Interviewer: What is the target, and where is the site?

Designer: It is a transcription initiation protein, possibly a single domain. The site is a helical stretch with neighbouring loops. All structures and binding outcomes here are computed predictions, not measurements.

Interviewer: The target sequence is: MSGVRFPPPAPRLFRSSALTPLPKRRAIAHAAGMTKYLISFPSAAMQVSPEDLPAVGDAARAVIEEAKAAGVYVFGGGIHEGVAPVRVSADGAVSAEIYPGSHLDGGFTVLELPSRDAAIAWSRKMATACQCDQELREFMYDPAS

The starting antibody Fv, numbered sequentially along each chain, is: VH: QVQLQESGPGLVAPSQSLSITCTVSGFSSTKYVDNWVRQPPGKGLEWLGMIIYYGWTRYNSALKSRLSISKDNSKSQVFLKMNSLHTDDTARYYCARLESPSSVYWGQGTTLTVSS VL: DIVLTQSPASLSASVGETVTITCRASGNINNKLAWYQQKQGKSPQLLVYYADKLADGVPSRFSGSGSGTQYSLKINSLQPDDFGSYYCQHYKRLPVTFGGGTKLEIK

Co-folded model of the target and the binder:
């Protein structure tokens, strides 16, 4: 999972006057009742010993492949722990001083699923694979994304 | 049989950055954890961090803000970078591959001296 | 972080003697402990893993023991090749840490 960034949401200010229709795939998924969910854990939650980390990685990849085969996988990855986060201002300033209380590390997986119950079931699969509890959050519907 | 060899700059001025390369050769398991460990002259071993074969990294919490570990699988290389060096960083730097609790392979180590 | 306190820091002994080196952990490490030997100028070499299991090729005069927070490495009938430094290392969780080392010198 390491080496893949979780992309930020796209900004939606100042769209052109000739708006392009949204991708058909997103409208179809929403009409089918699909919702995007974030399944994540912070780095500190994973208390696995080093000798078990390869097996954890394999198990997590197997869950990801299962999600891909089921057509529900959107994106996933680990936040690169060796690369310090920065805060970027609209004027282009770059600061190592991120917001107080900000704590974004660990692993993240985004799935598109038909229900919260399905999302809990996938979270259980990921918790078993990672040998730590998973945090489940639901994204709002966004026709532009 | 797995063999590891470290290579680095030898001598670096304070406040500069270190880059050490660990080159891995020989046949190895496809599942492993590569570690960086250092040893100041006449002192004990200090774990710096690790990178798992699928790219996930973890670091010594005291040094985390200054360390970065990465790899290039196409060259069978693992990299240690350390910023903002000071004289206390003078040490022999080792890479070590862990394949199981009973199977660990160490490089010979490379000496880094931080001096003006 | 789990701290390993290793004792003694140094030890002098004669060939043929039996010595014991101890390693105390600041928290339960559930036998996830390794012992390493390091001869001067050389890389560390694994002696013991999982507290009491000998690595391949390690002579049976070496033995590890302990549980919980208390661990020991025993070397029976010291040979000239056994002199050097010894380190315990836990791998219960991250970060892994090493003990401070024990230097074993010939008397």
């Amino acid at each position: 999972m390491s080496g893949v960034r979780f992309p930020p949401p796209a900004p939606r200010l100042f769209r052109s006057s000739a708006l392009t229709p949204l991708p058909k795939r997103r409208a179809i998924a929403h009409a089918a009742g699909m919702t995007k969910y974030l399944i994540s854990f912070p780095s500190a939650a994973m208390q696995v010993s080093p000798e078990d980390l390869p097996a954890v990685g394999d198990a997590a990849r197997a869950v990801i492949e299962e999600a891909k085969a089921a057509g529900v996988y959107v994106f996933g990855g680990g936040i690169h722990e060796g690369v310090a986060p920065v805060r970027v201002s609209a004027d282009g300033a770059v600061s190592a001083e991120i917001y107080p209380g900000s704590h974004l590390d660990g692993g993240f997986t985004v799935l598109e699923l038909p229900s919260r119950d399905a999302a809990i079931a996938w979270s259980r699969k990921m918790a078993t694979a990672c040998q730590c509890d998973q945090e489940l959050r639901e994204f709002m519907y966004d026709p532009a994304s | 049989q797995v063999q590891l060899q470290e290579s680095g700059p030898g001598l670096v001025a304070p406040s500069q950055s270190l880059s050490i390369t660990c080159t891995v050769s020989g046949f190895s398991s496809t599942k492993y954890v590569d570690n960086w460990v250092r040893q100041p002259p006449g002192k004990g071993l200090e774990w710096l961090g690790m990178i798992i074969y699928y790219g996930w990294t973890r670091y010594n919490s005291a040094l985390k803000s200054r360390l970065s570990i990465s790899k290039d699988n196409s060259k069978s290389q693992v990299f240690l970078k350390m910023n903002s060096l000071h004289t206390d960083d003078t040490a022999r730097y080792y890479c070590a591959r862990l394949e199981s609790p009973s199977s660990v392979y160490w490089g010979q180590g490379t000496t880094l001296t931080v001096s003006s | 972080d789990i701290v390993l306190t290793q004792s003694p820091a140094s030890l002098s002994a004669s060939v043929g003697e039996t010595v014991t080196i101890t390693c105390r952990a600041s928290g339960n490490i559930n036998n996830k402990l390794a012992w390493y030997q390091q001869k001067q100028g050389k890389s560390p070499q694994l002696l013991v893993y999982y507290a009491d299991k000998l690595a391949d090729g390690v002579p049976s005069r070496f033995s590890g023991s302990g549980s919980g927070t208390q661990y020991s490495l025993k070397i029976n009938s010291l040979q000239p090749d056994d002199f050097g430094s010894y380190y315990c290392q836990h791998y219960k969780r991250l970060p892994v840490t090493f003990g401070g080392g024990t230097k074993l010198e010939i008397k």

Would light-chain Lys32Gln with Tyr91Gln be expected to raise or lower binding?

Designer: Neither, most likely. Light-chain Gln32 gives up salt bridges to target Glu51 and Asp52 and a hydrogen bond to Ser49. Light-chain Gln91 still packs against target Pro50, but no longer Glu51. Those contacts seem dispensable, and the starting design remains our reference, the best so far.

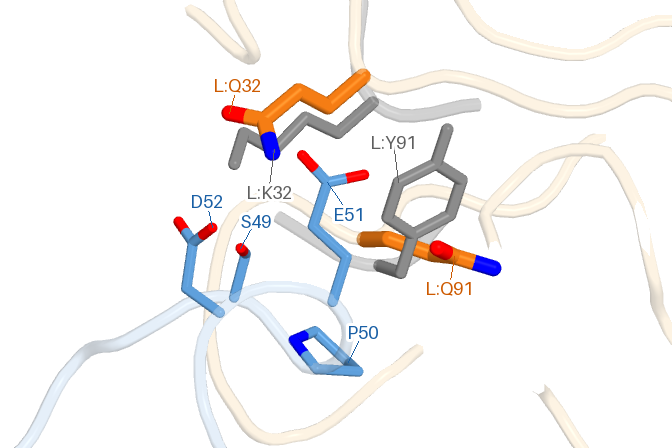
Light-chain Lys32Gln and Tyr91Gln beside target Ser49 to Asp52, with old side chains gray, new ones orange and target residues blue. The close-ups each come from a single predicted structure, whose polar contacts are dashed; some don't hold up in repeat predictions, and the text doesn't count them.

Interviewer: Does light-chain Lys32Trp do anything to binding?

Designer: Yes, it sharply weakens predicted binding. The lysine reached target Ser49, Glu51 and Asp52, while this variant cannot be placed reliably. Since glutamine was tolerated, I suspect bulk rather than lost charge.

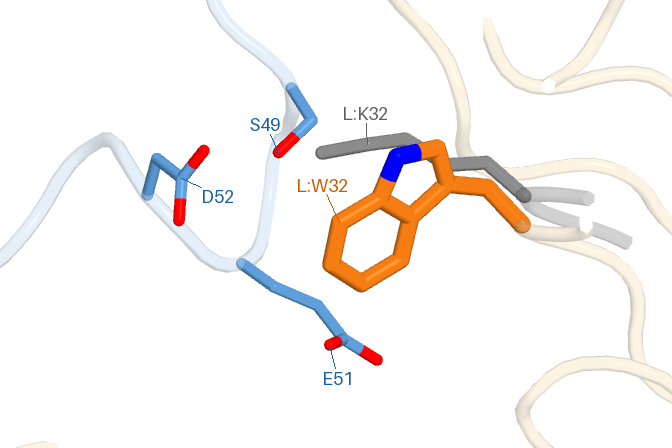
Light-chain Lys32Trp beside target Ser49, Glu51 and Asp52.

Interviewer: Does light-chain Leu94Arg hurt?

Designer: Yes, it is predicted to hurt badly. Leucine rested against target Pro50, and arginine yields no dependable arrangement. A charge probably suits that nonpolar contact poorly.

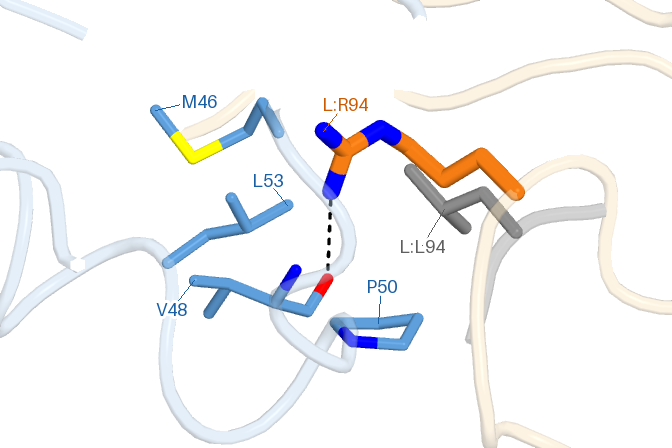
Light-chain Leu94Arg beside target Met46, Val48, Pro50 and Leu53.

Interviewer: Would heavy-chain Tyr32Val, Tyr53Phe and Trp56His together raise or lower binding?

Designer: Lower it, the prediction says. Heavy-chain Tyr32 grazed target Pro54, heavy-chain Tyr53 hydrogen-bonded to target Asp58, and heavy-chain Trp56 lay against target Met46. The new geometry is uncertain, and no single change can be blamed.

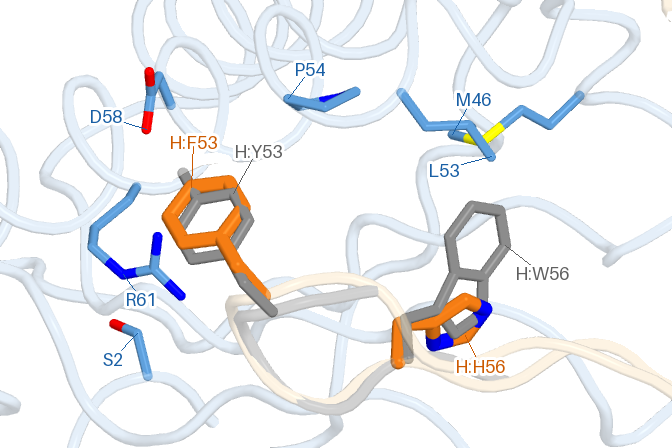
Heavy-chain Tyr53Phe and Trp56His near target Met46, Leu53, Pro54 and Asp58.

Interviewer: Does heavy-chain Tyr54Phe have any effect?

Designer: Not really, it is predicted to be neutral. The ring keeps target Gly57 but loses its packing with Pro54 and Arg61 and the hydrogen bond to Leu53's backbone. The hydroxyl appears optional here.

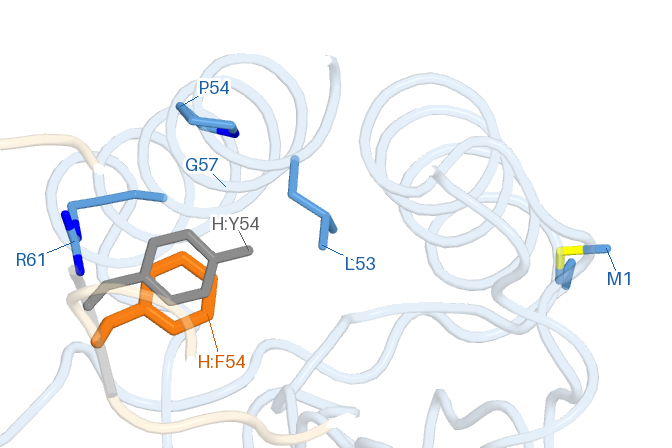
Heavy-chain Tyr54Phe near target Leu53, Pro54, Gly57 and Arg61.

Interviewer: Does heavy-chain Tyr32Asn hurt binding?

Designer: No, it is predicted to help, and this variant becomes the reference. Both side chains only brush target Pro54, so the effect may be indirect. Target Asp58 now hydrogen-bonds to heavy-chain Tyr54 instead of Tyr53, and heavy-chain Trp56 gains contact with target Val56.

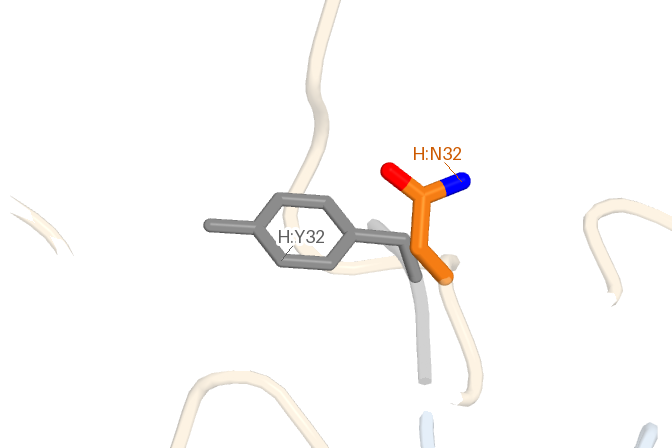
Heavy-chain Tyr32Asn, with no target residue close enough to draw.

Interviewer: Against that reference, would light-chain Arg93Lys raise or lower binding?

Designer: It is expected to lower it. Arginine skimmed target Gln47 through Pro50, whereas lysine packs against Gln47 and hydrogen-bonds to it. The contacts don't explain the loss.

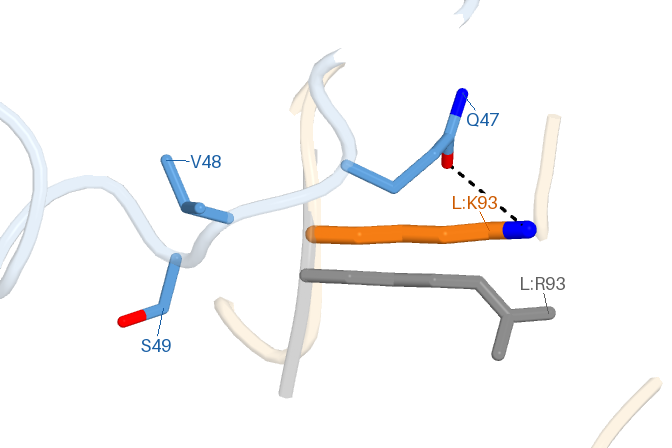
Light-chain Arg93Lys beside target Gln47, Val48 and Ser49.

Interviewer: Do light-chain Lys92Ser and Leu94Phe together do anything?

Designer: Yes, they strengthen predicted binding, and both join the reference. Light-chain position 92 stays peripheral. The leucine met target Pro50 and made a backbone hydrogen bond with Val48; phenylalanine loses that bond but spreads across target Ser49, Pro50 and Leu53. Light-chain Tyr50 also gains a hydrogen bond to target Glu51, and heavy-chain Arg58 reaches target Leu53. Broader packing plausibly helps, though neither change is isolated.

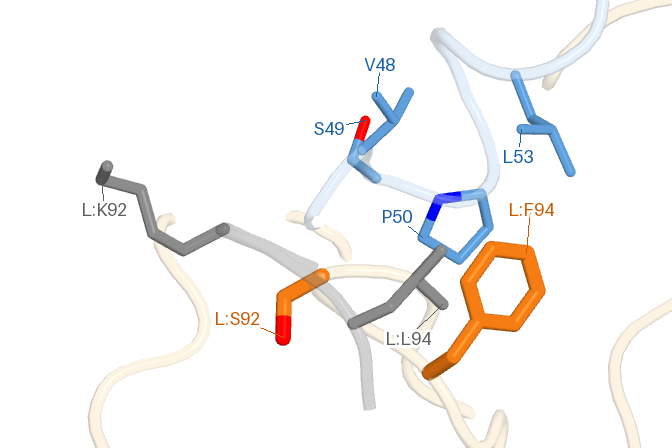
Light-chain Lys92Ser and Leu94Phe beside target Val48, Ser49, Pro50 and Leu53.

Interviewer: Does light-chain Tyr91Trp hurt?

Designer: No, predicted binding is essentially unchanged, so the reference keeps tyrosine. Either ring sits against target Pro50, and tryptophan's added hydrogen bond to target Glu51 brings no evident benefit.

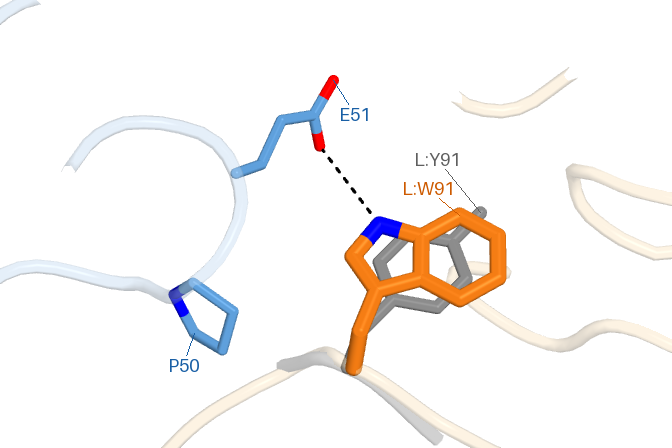
Light-chain Tyr91Trp beside target Pro50 and Glu51.

Interviewer: Which way would heavy-chain Arg58Tyr move binding?

Designer: Far down, in the prediction. Both residues pack against target Leu53, so that contact offers no explanation. Arginine's charge or flexibility may matter.

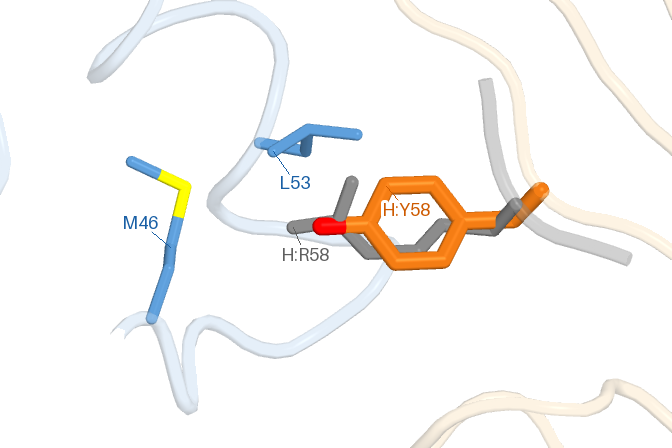
Heavy-chain Arg58Tyr beside target Met46 and Leu53.

Interviewer: Does heavy-chain Trp56His do anything on its own?

Designer: Yes, it weakens modelled binding. Tryptophan covers target Met46, Leu53, Val56, Gly57 and Ala60, while histidine contacts target Met1 instead. The smaller, more polar ring probably cannot cover that hydrophobic patch.

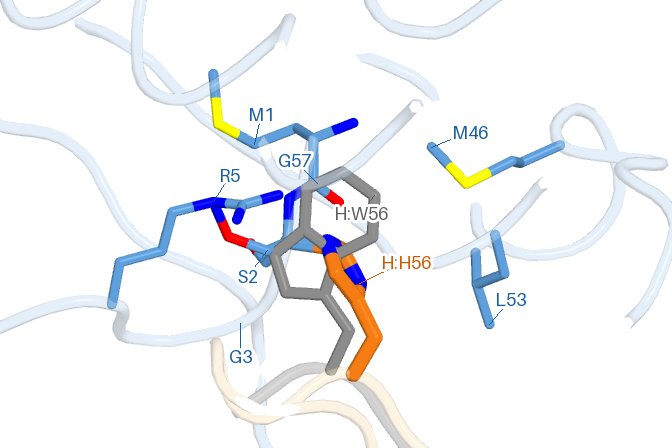
Heavy-chain Trp56His near target Met1, Met46, Leu53 and Gly57.

Interviewer: Do heavy-chain Thr30Tyr and Lys31Asn hurt?

Designer: Yes, the pair is predicted to hurt binding. Threonine hydrogen-bonded to target Asp58 and lysine formed a salt bridge with it. Their replacements merely graze it, suggesting that this carboxylate benefits from close polar partners.

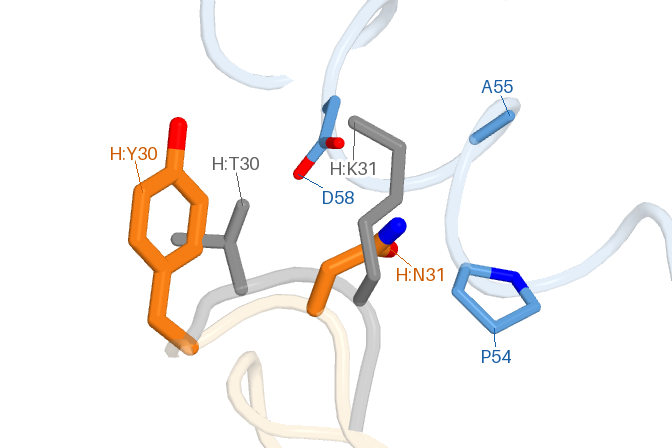
Heavy-chain Thr30Tyr and Lys31Asn beside target Pro54, Ala55 and Asp58.

Interviewer: Would heavy-chain Val33Tyr raise or lower binding?

Designer: It is expected to lower it greatly. Both residues meet target Pro54, but heavy-chain Ile52 loses that proline and heavy-chain Arg58 loses target Leu53. Heavy-chain Tyr53 gains hydrogen bonds, apparently without compensating. The larger ring may displace its neighbours.

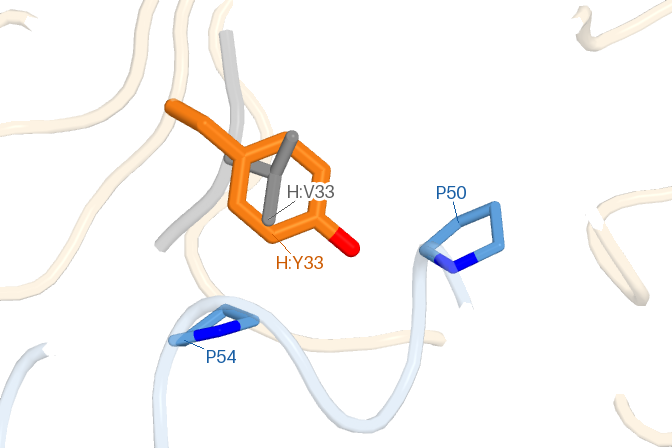
Heavy-chain Val33Tyr beside target Pro50 and Pro54.

Interviewer: Does heavy-chain Tyr54Gly with light-chain Tyr91Arg affect binding?

Designer: Yes, it severely weakens predicted binding. Glycine abandons the ring's contacts with target Gly57, Asp58 and Arg61. The new arginine trades packing against target Pro50 for a salt bridge to Glu51, which loses its bridge to light-chain Lys32. Either change could be responsible.

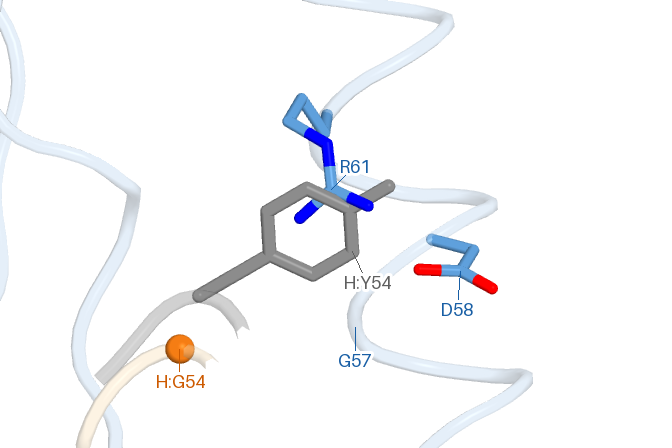
Heavy-chain Tyr54Gly beside target Gly57, Asp58 and Arg61.

Interviewer: Does heavy-chain Val104Ile with light-chain Ser92Tyr and Arg93Lys hurt?

Designer: No, the combination is predicted to help and becomes the reference. Before and after, the heavy-chain position has no stable target contact, and the light-chain pair only skim the target around Pro50. The contacts don't account for the gain, and light-chain Arg93Lys alone was unfavorable in an earlier reference.

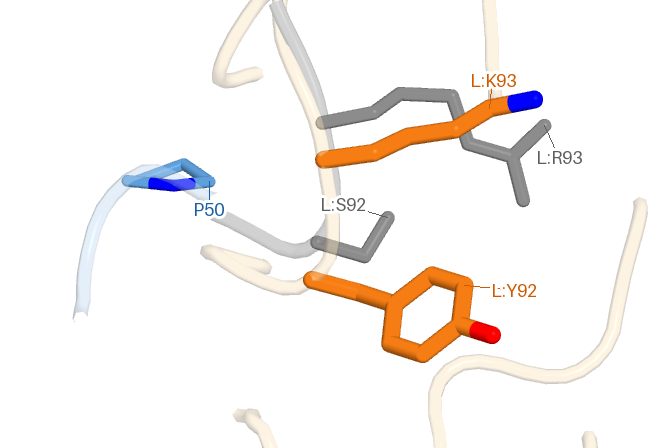
Light-chain Ser92Tyr and Arg93Lys beside target Pro50.

Interviewer: Which design is best overall?

Designer: That one, with predicted binding far better than at the start. It carries heavy-chain Tyr32Asn and Val104Ile, plus light-chain Lys92Tyr, Arg93Lys and Leu94Phe.

Its sequence is: VH: QVQLQESGPGLVAPSQSLSITCTVSGFSSTKNVDNWVRQPPGKGLEWLGMIIYYGWTRYNSALKSRLSISKDNSKSQVFLKMNSLHTDDTARYYCARLESPSSIYWGQGTTLTVSS VL: DIVLTQSPASLSASVGETVTITCRASGNINNKLAWYQQKQGKSPQLLVYYADKLADGVPSRFSGSGSGTQYSLKINSLQPDDFGSYYCQHYYKFPVTFGGGTKLEIK

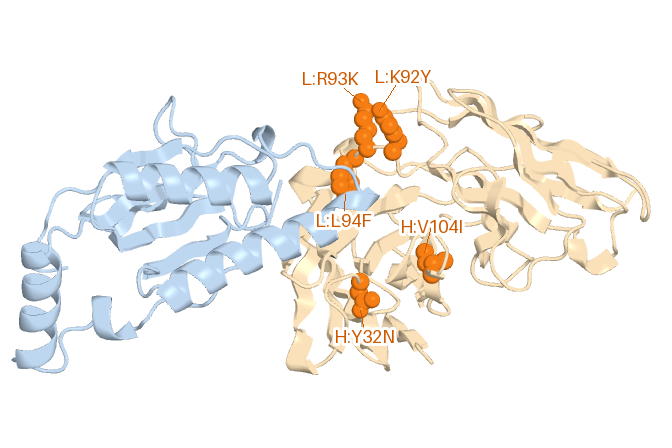
The final complex, with the target pale blue, the binder pale orange and side chains differing from the start as orange spheres.

Interviewer: What does this target want from a binder?

Designer: The predictions favor nonpolar cover for target Pro50, Leu53 and Pro54, with phenylalanine at light-chain 94, a compact valine at heavy-chain 33 and a broad tryptophan at heavy-chain 56. They also favor keeping heavy-chain Arg58. Around target Asp58, they favor the polar heavy-chain pair Thr30 and Lys31, and probably an aromatic ring at heavy-chain 54.

Light-chain 91 tolerates several side chains that retain contact with target Pro50, and extra hydrogen bonds alone promise little. The predictions argue against tryptophan at light-chain 32, arginine at light-chain 94, histidine at heavy-chain 56, and tyrosine at heavy-chain 33 or 58.